Reading a nanobody's interface with a DUF2442 protein

The target is a bacterial DUF2442 domain-containing protein, or possibly one domain of it. The site of interest lies mostly on beta strands, with a few loop residues, and mixes nonpolar, polar and charged side chains.

Target sequence: MIEVTAVKPRSEYRLLVTFSNGEDKHFDMRPYLHYPVFQKLENPGFFALASVDYGTVTWPGDIDIAPETLFIKGTPA

The starting binder is a nanobody of 114 residues: QVQLVESGGGLVQAEGSLRLSCLVSGDFSDVFSIGWYRQAPGKQREFVARITSGGRKQYADSVRGRFTISKDNSKKTLYLQMGSLQPEDTAVYYCRLLDDNEYWGQGTQVTVSS

Predicted complex (target, then binder):
Amino acid sequence: MIEVTAVKPRSEYRLLVTFSNGEDKHFDMRPYLHYPVFQKLENPGFFALASVDYGTVTWPGDIDIAPETLFIKGTPA
Amino acid sequence: QVQLVESGGGLVQAEGSLRLSCLVSGDFSDVFSIGWYRQAPGKQREFVARITSGGRKQYADSVRGRFTISKDNSKKTLYLQMGSLQPEDTAVYYCRLLDDNEYWGQGTQVTVSS
């Protein structure tokens, strides 16, 4: 089971993410912002509140994204 | 601009110990991730150990319990204490710093003889 271990929010809705297997990924959140659950992330100040909880990236209000999505769709850092 | 310089590699007998150092020129204390990777001849570079922001340490399964990563912020130096060394640990060991940008050192050779 892959888990997120650290996250750094970047400009243009990108995330830098470290994983439990030692890999790091850049992830572009923009393709996902059209989903209702992620619409608050369009506010850059809110996006910047990304943190690690429950082994993945989360935002206030129980907004999260599956660690497998971050890993599979991310690009090597 | 960051430069990484590894040192401390060498030839050591199996079951021996070695301490690697990585001196960092530039920002060190609050970097997102700093760690060690290694590459044996003909193999892909693999993760060994790292420290992420907040001080959390992470190890590859193959080295857990034998290697210890640490850093000294005042000396801007990352360390890898390697114990119970085996021939399979033979590789070039690289220091890597990841923050806004990715930086690699030139590597230091570790050779473990049987």

Every structure and binding outcome here comes from computation rather than experiment. Residues are numbered sequentially along each chain, not by an antibody scheme. The starting design, our best design so far by default, has no reliably predicted position on the target.

1. If F32I/S53I/E102D goes into the binder, is the predicted complex more or less stable? Less stable. The variant alters each of the binding loops, CDR1, CDR2 and CDR3, trading a ring for a branched chain, making a serine nonpolar and shortening an acid. Neither design can be placed with confidence, so contacts cannot explain the result.

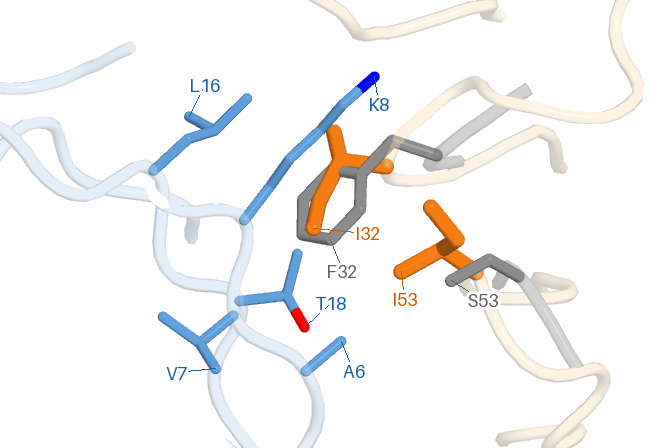
F32I and S53I near target Ala6, Val7, Lys8, Leu16 and Thr18, with old side chains gray, new ones orange and target residues blue. Throughout, dashed lines are the polar contacts of just the one model drawn; the text goes by what most predictions agree on, which may be fewer bonds.

2. Should we expect the R50G variant to bind worse than the starting design? Yes, it is predicted to bind worse. Glycine removes a long, positive side chain from CDR2 and makes the backbone more flexible. Either change might matter, but with no dependable pose before or after we cannot tell which.

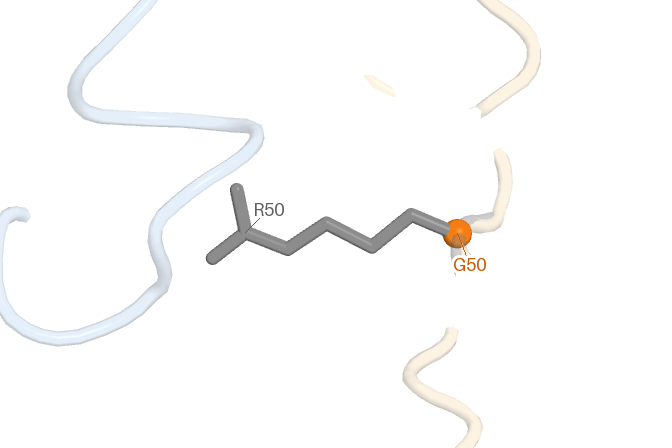
R50G, with the old binder laid onto the new pose and no target residue close enough to draw.

3. Would F32I/T52L/G55D leave the nanobody binding any differently? Yes, more strongly by prediction, and a definite pose appears. In CDR1, Ile32 rests against target Ala6, Val7, Lys8, Leu16 and Thr18. In CDR2, Leu52 lies against target Thr5 and Thr18, while Asp55 makes no lasting contact. Branched nonpolar chains plausibly suit the methyl groups and other aliphatic carbons on these strands, although no single substitution can take the credit. All three carry forward.

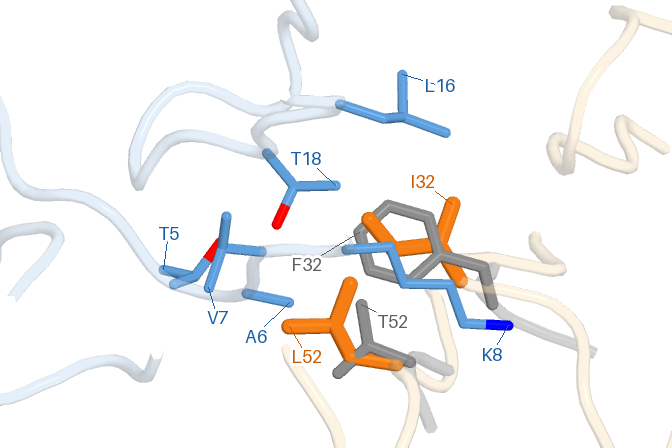
F32I and T52L beside target Thr5, Ala6, Val7, Lys8, Leu16 and Thr18.

4. With R96L in the binder, does the modelled complex gain or lose stability? It loses a great deal. Arg96, in CDR3, forms a salt bridge with target Asp24. Leucine is shorter and offers the carboxylate neither charge nor hydrogen bonds. The pose becomes uncertain, which suggests that the bridge helps hold the nanobody in place.

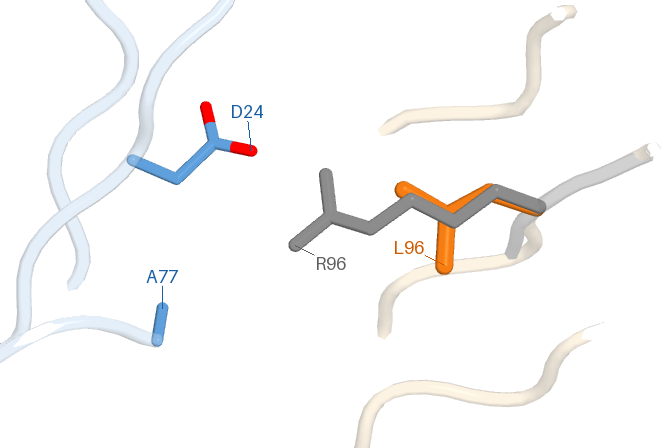
R96L laid onto the earlier design's pose, near target Asp24 and Ala77.

5. Should R96H bind worse than the best design so far? Yes, the prediction is weaker binding. Histidine can form hydrogen bonds, but it is shorter than arginine and mostly uncharged at neutral pH. No trustworthy pose remains, so polarity alone seems a poor replacement for the salt bridge to target Asp24.

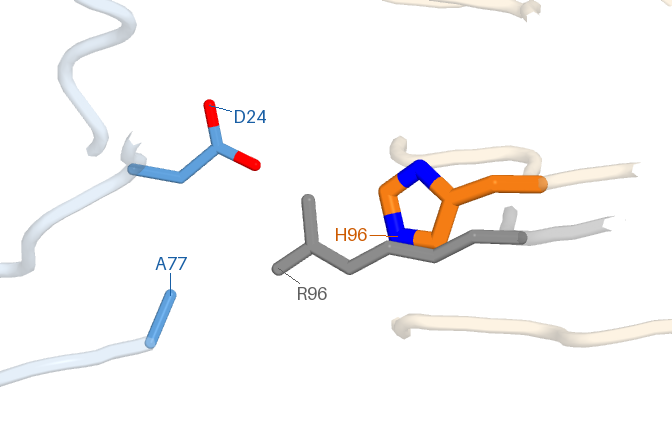
R96H with target Asp24 and Ala77.

6. Does L52Y/R96Y/E102D make any difference to predicted binding? Yes, it becomes far weaker. Bulky rings replace both the leucine lying on target Thr5 and Thr18 and the arginine paired with target Asp24. The shortened residue, Glu102 in CDR3, only grazes target Ala77 beforehand. The variant has no settled position, and losing Arg96 may be enough to account for that, though the effects cannot be separated.

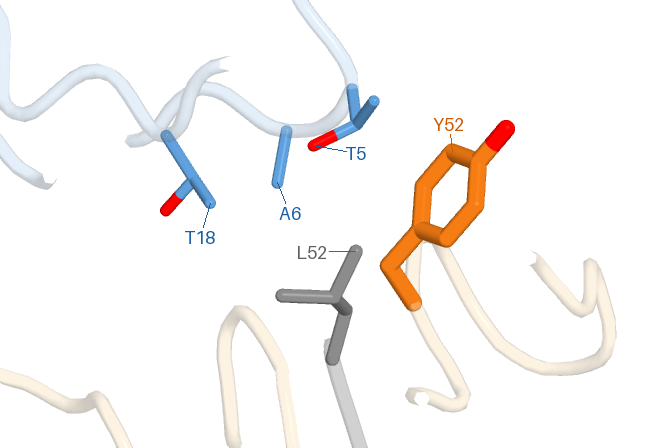
L52Y beside target Thr5, Ala6 and Thr18.

7. If the binder takes R50L/R96G, is the computed complex more or less stable? Less stable. In the best design so far, binder Arg50 lies against target Thr18 and Gly22, hydrogen-bonds to the backbone of target Phe19 and Gly22, and joins Arg96 in pairing with target Asp24. Leucine and glycine leave that aspartate without either partner, a likely reason the variant cannot be placed reliably.

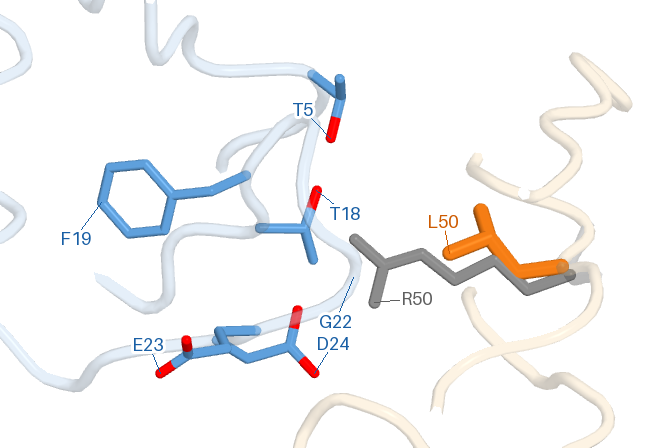
R50L laid onto the earlier design's pose, near target Thr18, Phe19, Gly22 and Asp24.

8. Is V31A/K57L expected to bind worse than the best design so far? No, it is expected to bind better. Position 31 in CDR1 just brushes target Lys8 as either valine or alanine, and position 57 in CDR2 has no consistent contact as either lysine or leucine. The contacts therefore leave the gain unexplained. Both substitutions are kept.

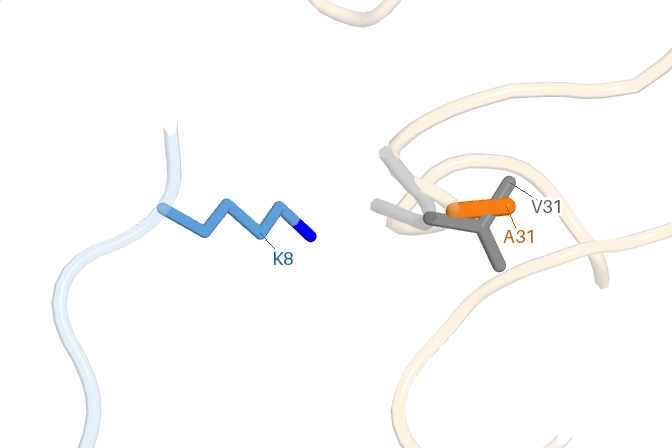
V31A near target Lys8.

9. Would R50K/Q58Y/D100Q change how the nanobody binds? Yes, predicted binding is much weaker, and the pose is no longer clear. Lysine keeps the charge of Arg50 but lacks the broad guanidinium group that can engage target Asp24 and the Phe19 backbone together. Tyrosine replaces Gln58 in CDR2, which hydrogen-bonds to the backbone of target Phe19 and Ser20. Glutamine neutralizes Asp100 in CDR3, the salt-bridge partner of target Arg10. Any of these losses could contribute.

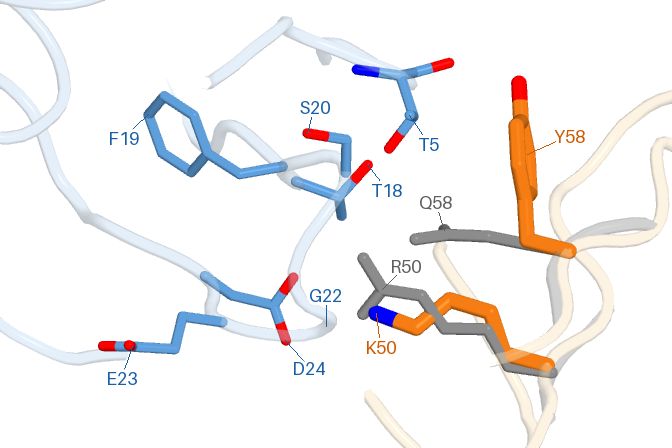
R50K and Q58Y laid onto the earlier design's pose, near target Thr18, Phe19, Ser20, Gly22 and Asp24.

10. With R50Q alone, is the modelled complex more or less stable? Far less stable, with no dependable pose. Glutamine can donate hydrogen bonds, but it has less reach than arginine and no charge to pair with target Asp24. This variant isolates position 50, and suggests that arginine's combination of packing, backbone bonding and charge is hard to replace.

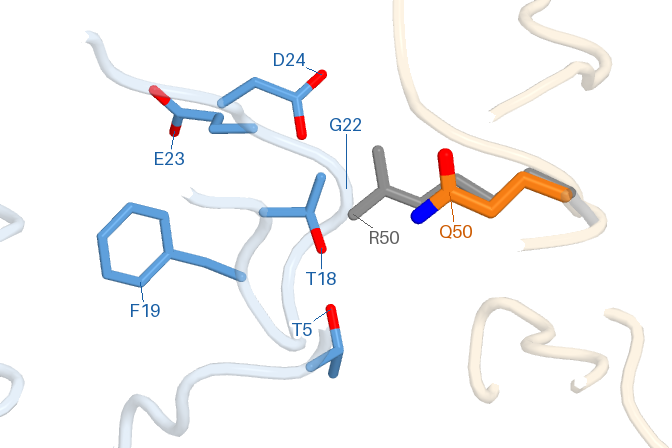
R50Q laid onto the earlier design's pose, near target Thr18, Phe19, Gly22 and Asp24.

11. Does R56K alter predicted binding at all? Yes, it strengthens it. Arginine and lysine at this CDR2 position are both positive, and both hydrogen-bond to the backbone of target Thr5. Elsewhere, the binder's framework residue Phe47 loses its contact with target Asn21. Neither observation clearly accounts for the improvement, but Lys56 joins the best design so far.

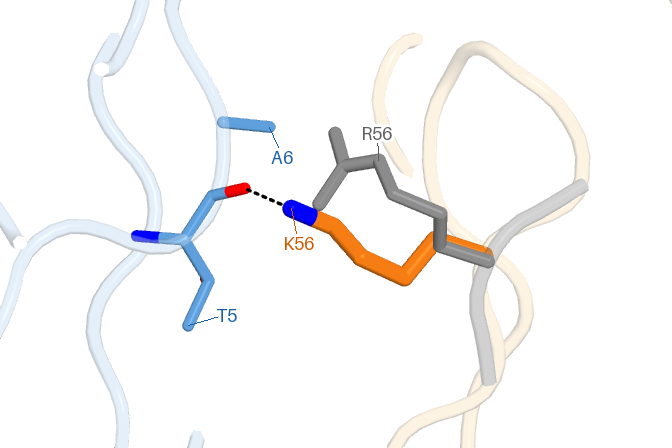
R56K beside target Thr5 and Ala6.

12. Would the nanobody bind any differently with I32L/L52F/L98F? Yes, far more weakly in the prediction. Leu32 keeps target Lys8, Leu16 and Thr18 but loses Ala6 and Val7. Phe52 meets target Thr5, Ala6 and Thr18, as leucine does. Phe98 in CDR3 keeps target Asp24 and Ala77 while exchanging Leu16 for Thr18. Elsewhere, binder Arg50 gains a hydrogen bond to target Thr5, and binder Asp99 gains salt bridges with target Lys8 and Arg10. Yet binder Gln58 and Arg96 lose their bonds to the backbone of target Phe19 and Ala77, respectively. The new shapes probably disturb the fit by more than the added contacts repay.

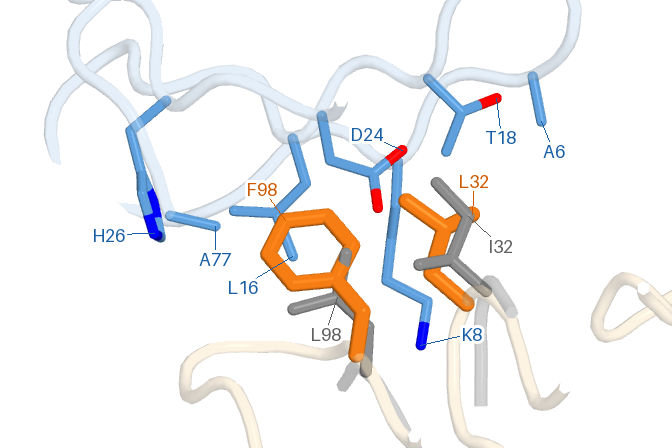
I32L and L98F among target Ala6, Lys8, Leu16, Thr18, Asp24, His26 and Ala77.

13. If S53I goes in by itself, is the predicted complex more or less stable? More stable. Serine at this CDR2 position hardly reaches target Lys8, whereas isoleucine packs against it, and binder Asp99 gains a salt bridge with the same lysine. Isoleucine may support the lysine's hydrocarbon stem while its charged tip meets the aspartate. Ile53 is kept. Like F32I, it is also part of the unsuccessful first variant, so a group's result on one background need not hold for its members on another.

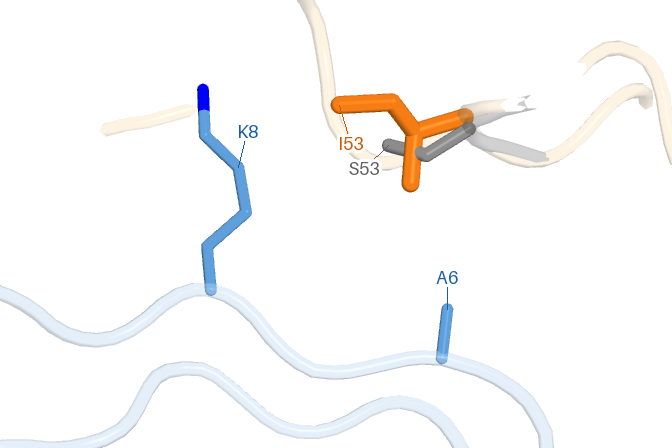
S53I next to target Ala6 and Lys8.

14. Should the L52V variant bind worse than the best design so far? Yes, it is predicted to bind much worse. Leu52 spans target Thr5, Ala6 and Thr18, while valine, one carbon shorter, keeps only Ala6. Being nonpolar is apparently not enough here without the length to reach the threonines.

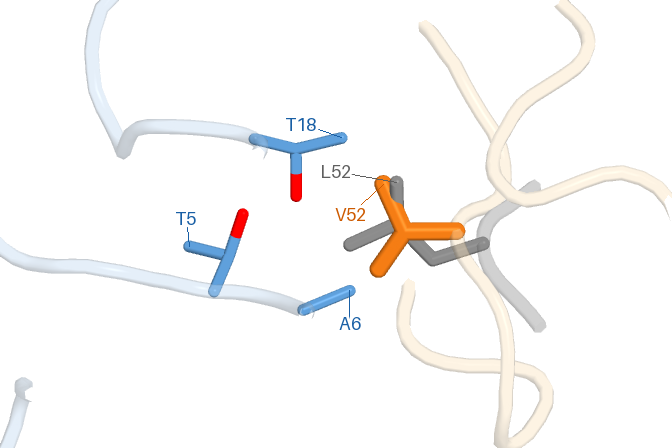
L52V with target Thr5, Ala6 and Thr18.

15. Does R50S/K56F/D99L shift the computed binding strength? Yes, sharply downward. Serine is too small to reproduce the network Arg50 makes around target Gly22 and Asp24. Phenylalanine replaces the lysine bonded to the backbone of target Thr5, and leucine removes the CDR3 charge paired with target Lys8. No reliable pose survives. Earlier variants make position 50 a likely cause, without clearing the other two.

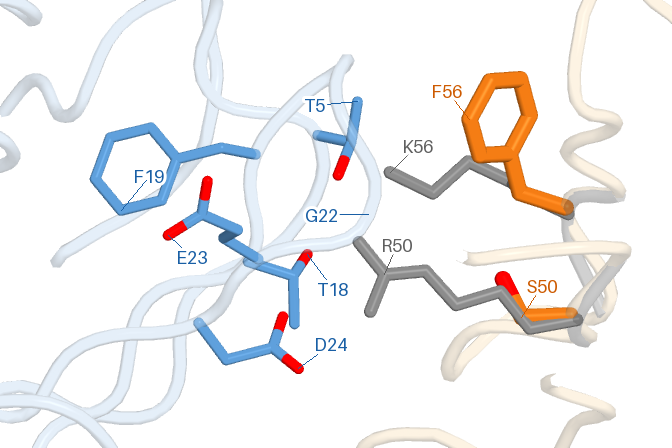
K56F and R50S laid onto the earlier design's pose, near target Thr5, Thr18, Phe19, Gly22 and Asp24.

16. With L52D in place, is the modelled complex more or less stable? Far less stable, and its arrangement becomes uncertain. Aspartate puts a short, charged group where leucine covers target Thr5, Ala6 and Thr18. Burying a carboxylate without a positive partner is costly, so together with valine's result this suggests a need for both reach and nonpolar character.

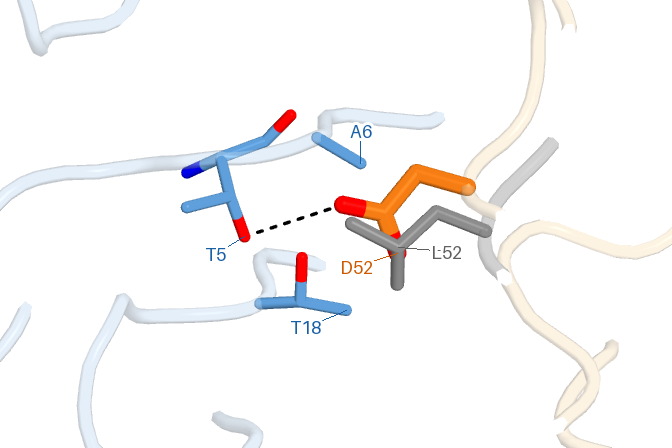
L52D near target Thr5, Ala6 and Thr18.

17. Is D99G expected to bind worse than the best design so far? Yes, predicted binding is far worse. Binder Asp99 forms a salt bridge with target Lys8, whereas glycine only skims target Arg10 and Leu16. The lost charge pair is the simplest explanation, and a more flexible CDR3 may add to the cost.

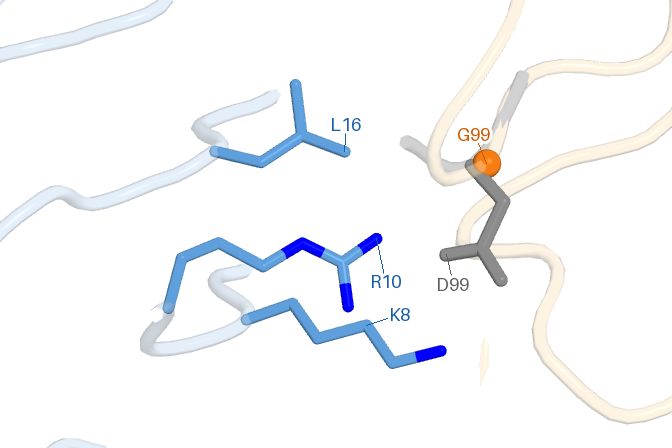
D99G with target Lys8, Arg10 and Leu16.

The best design overall is variant 13, which carries V31A/F32I/T52L/S53I/G55D/R56K/K57L. It is predicted to bind far better than the starting design, with a confidently modelled interface.

Its sequence is: QVQLVESGGGLVQAEGSLRLSCLVSGDFSDAISIGWYRQAPGKQREFVARILIGDKLQYADSVRGRFTISKDNSKKTLYLQMGSLQPEDTAVYYCRLLDDNEYWGQGTQVTVSS

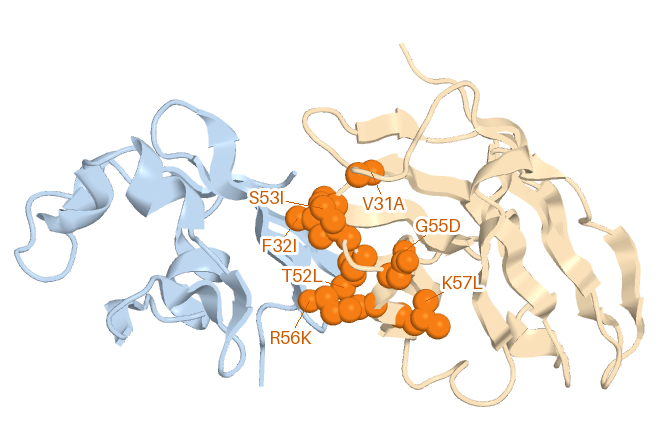
The whole final complex, with the target pale blue, the binder pale orange and the side chains that differ from the start as orange spheres.

What, then, does this target want from a binder? The predictions favor aliphatic side chains fitted to its strands: Ile32 across target Ala6, Val7, Lys8, Leu16 and Thr18, Leu52 over target Thr5, Ala6 and Thr18, Ile53 against target Lys8, and Leu98 on target Leu16, Asp24 and Ala77.

They also favor matched charges, with binder Arg50 and Arg96 meeting target Asp24, and binder Asp99 and Asp100 meeting target Lys8 and Arg10, respectively. Hydrogen bonds complete the modelled interface: binder Tyr37, Arg50, Lys56, Gln58 and Arg96 reach the target's backbone, and the backbone of binder Asp30 bonds to target Lys8. Single substitutions support the choices at binder positions 50, 52, 53, 56, 96 and 99, while the others rest on grouped changes or contacts alone.

The predictions argue against replacing Arg50 or Arg96, removing the acid at 99, or shortening or charging Leu52. More tentatively, since these come only in combinations, they also disfavor aromatic rings in place of the leucines at 52 and 98.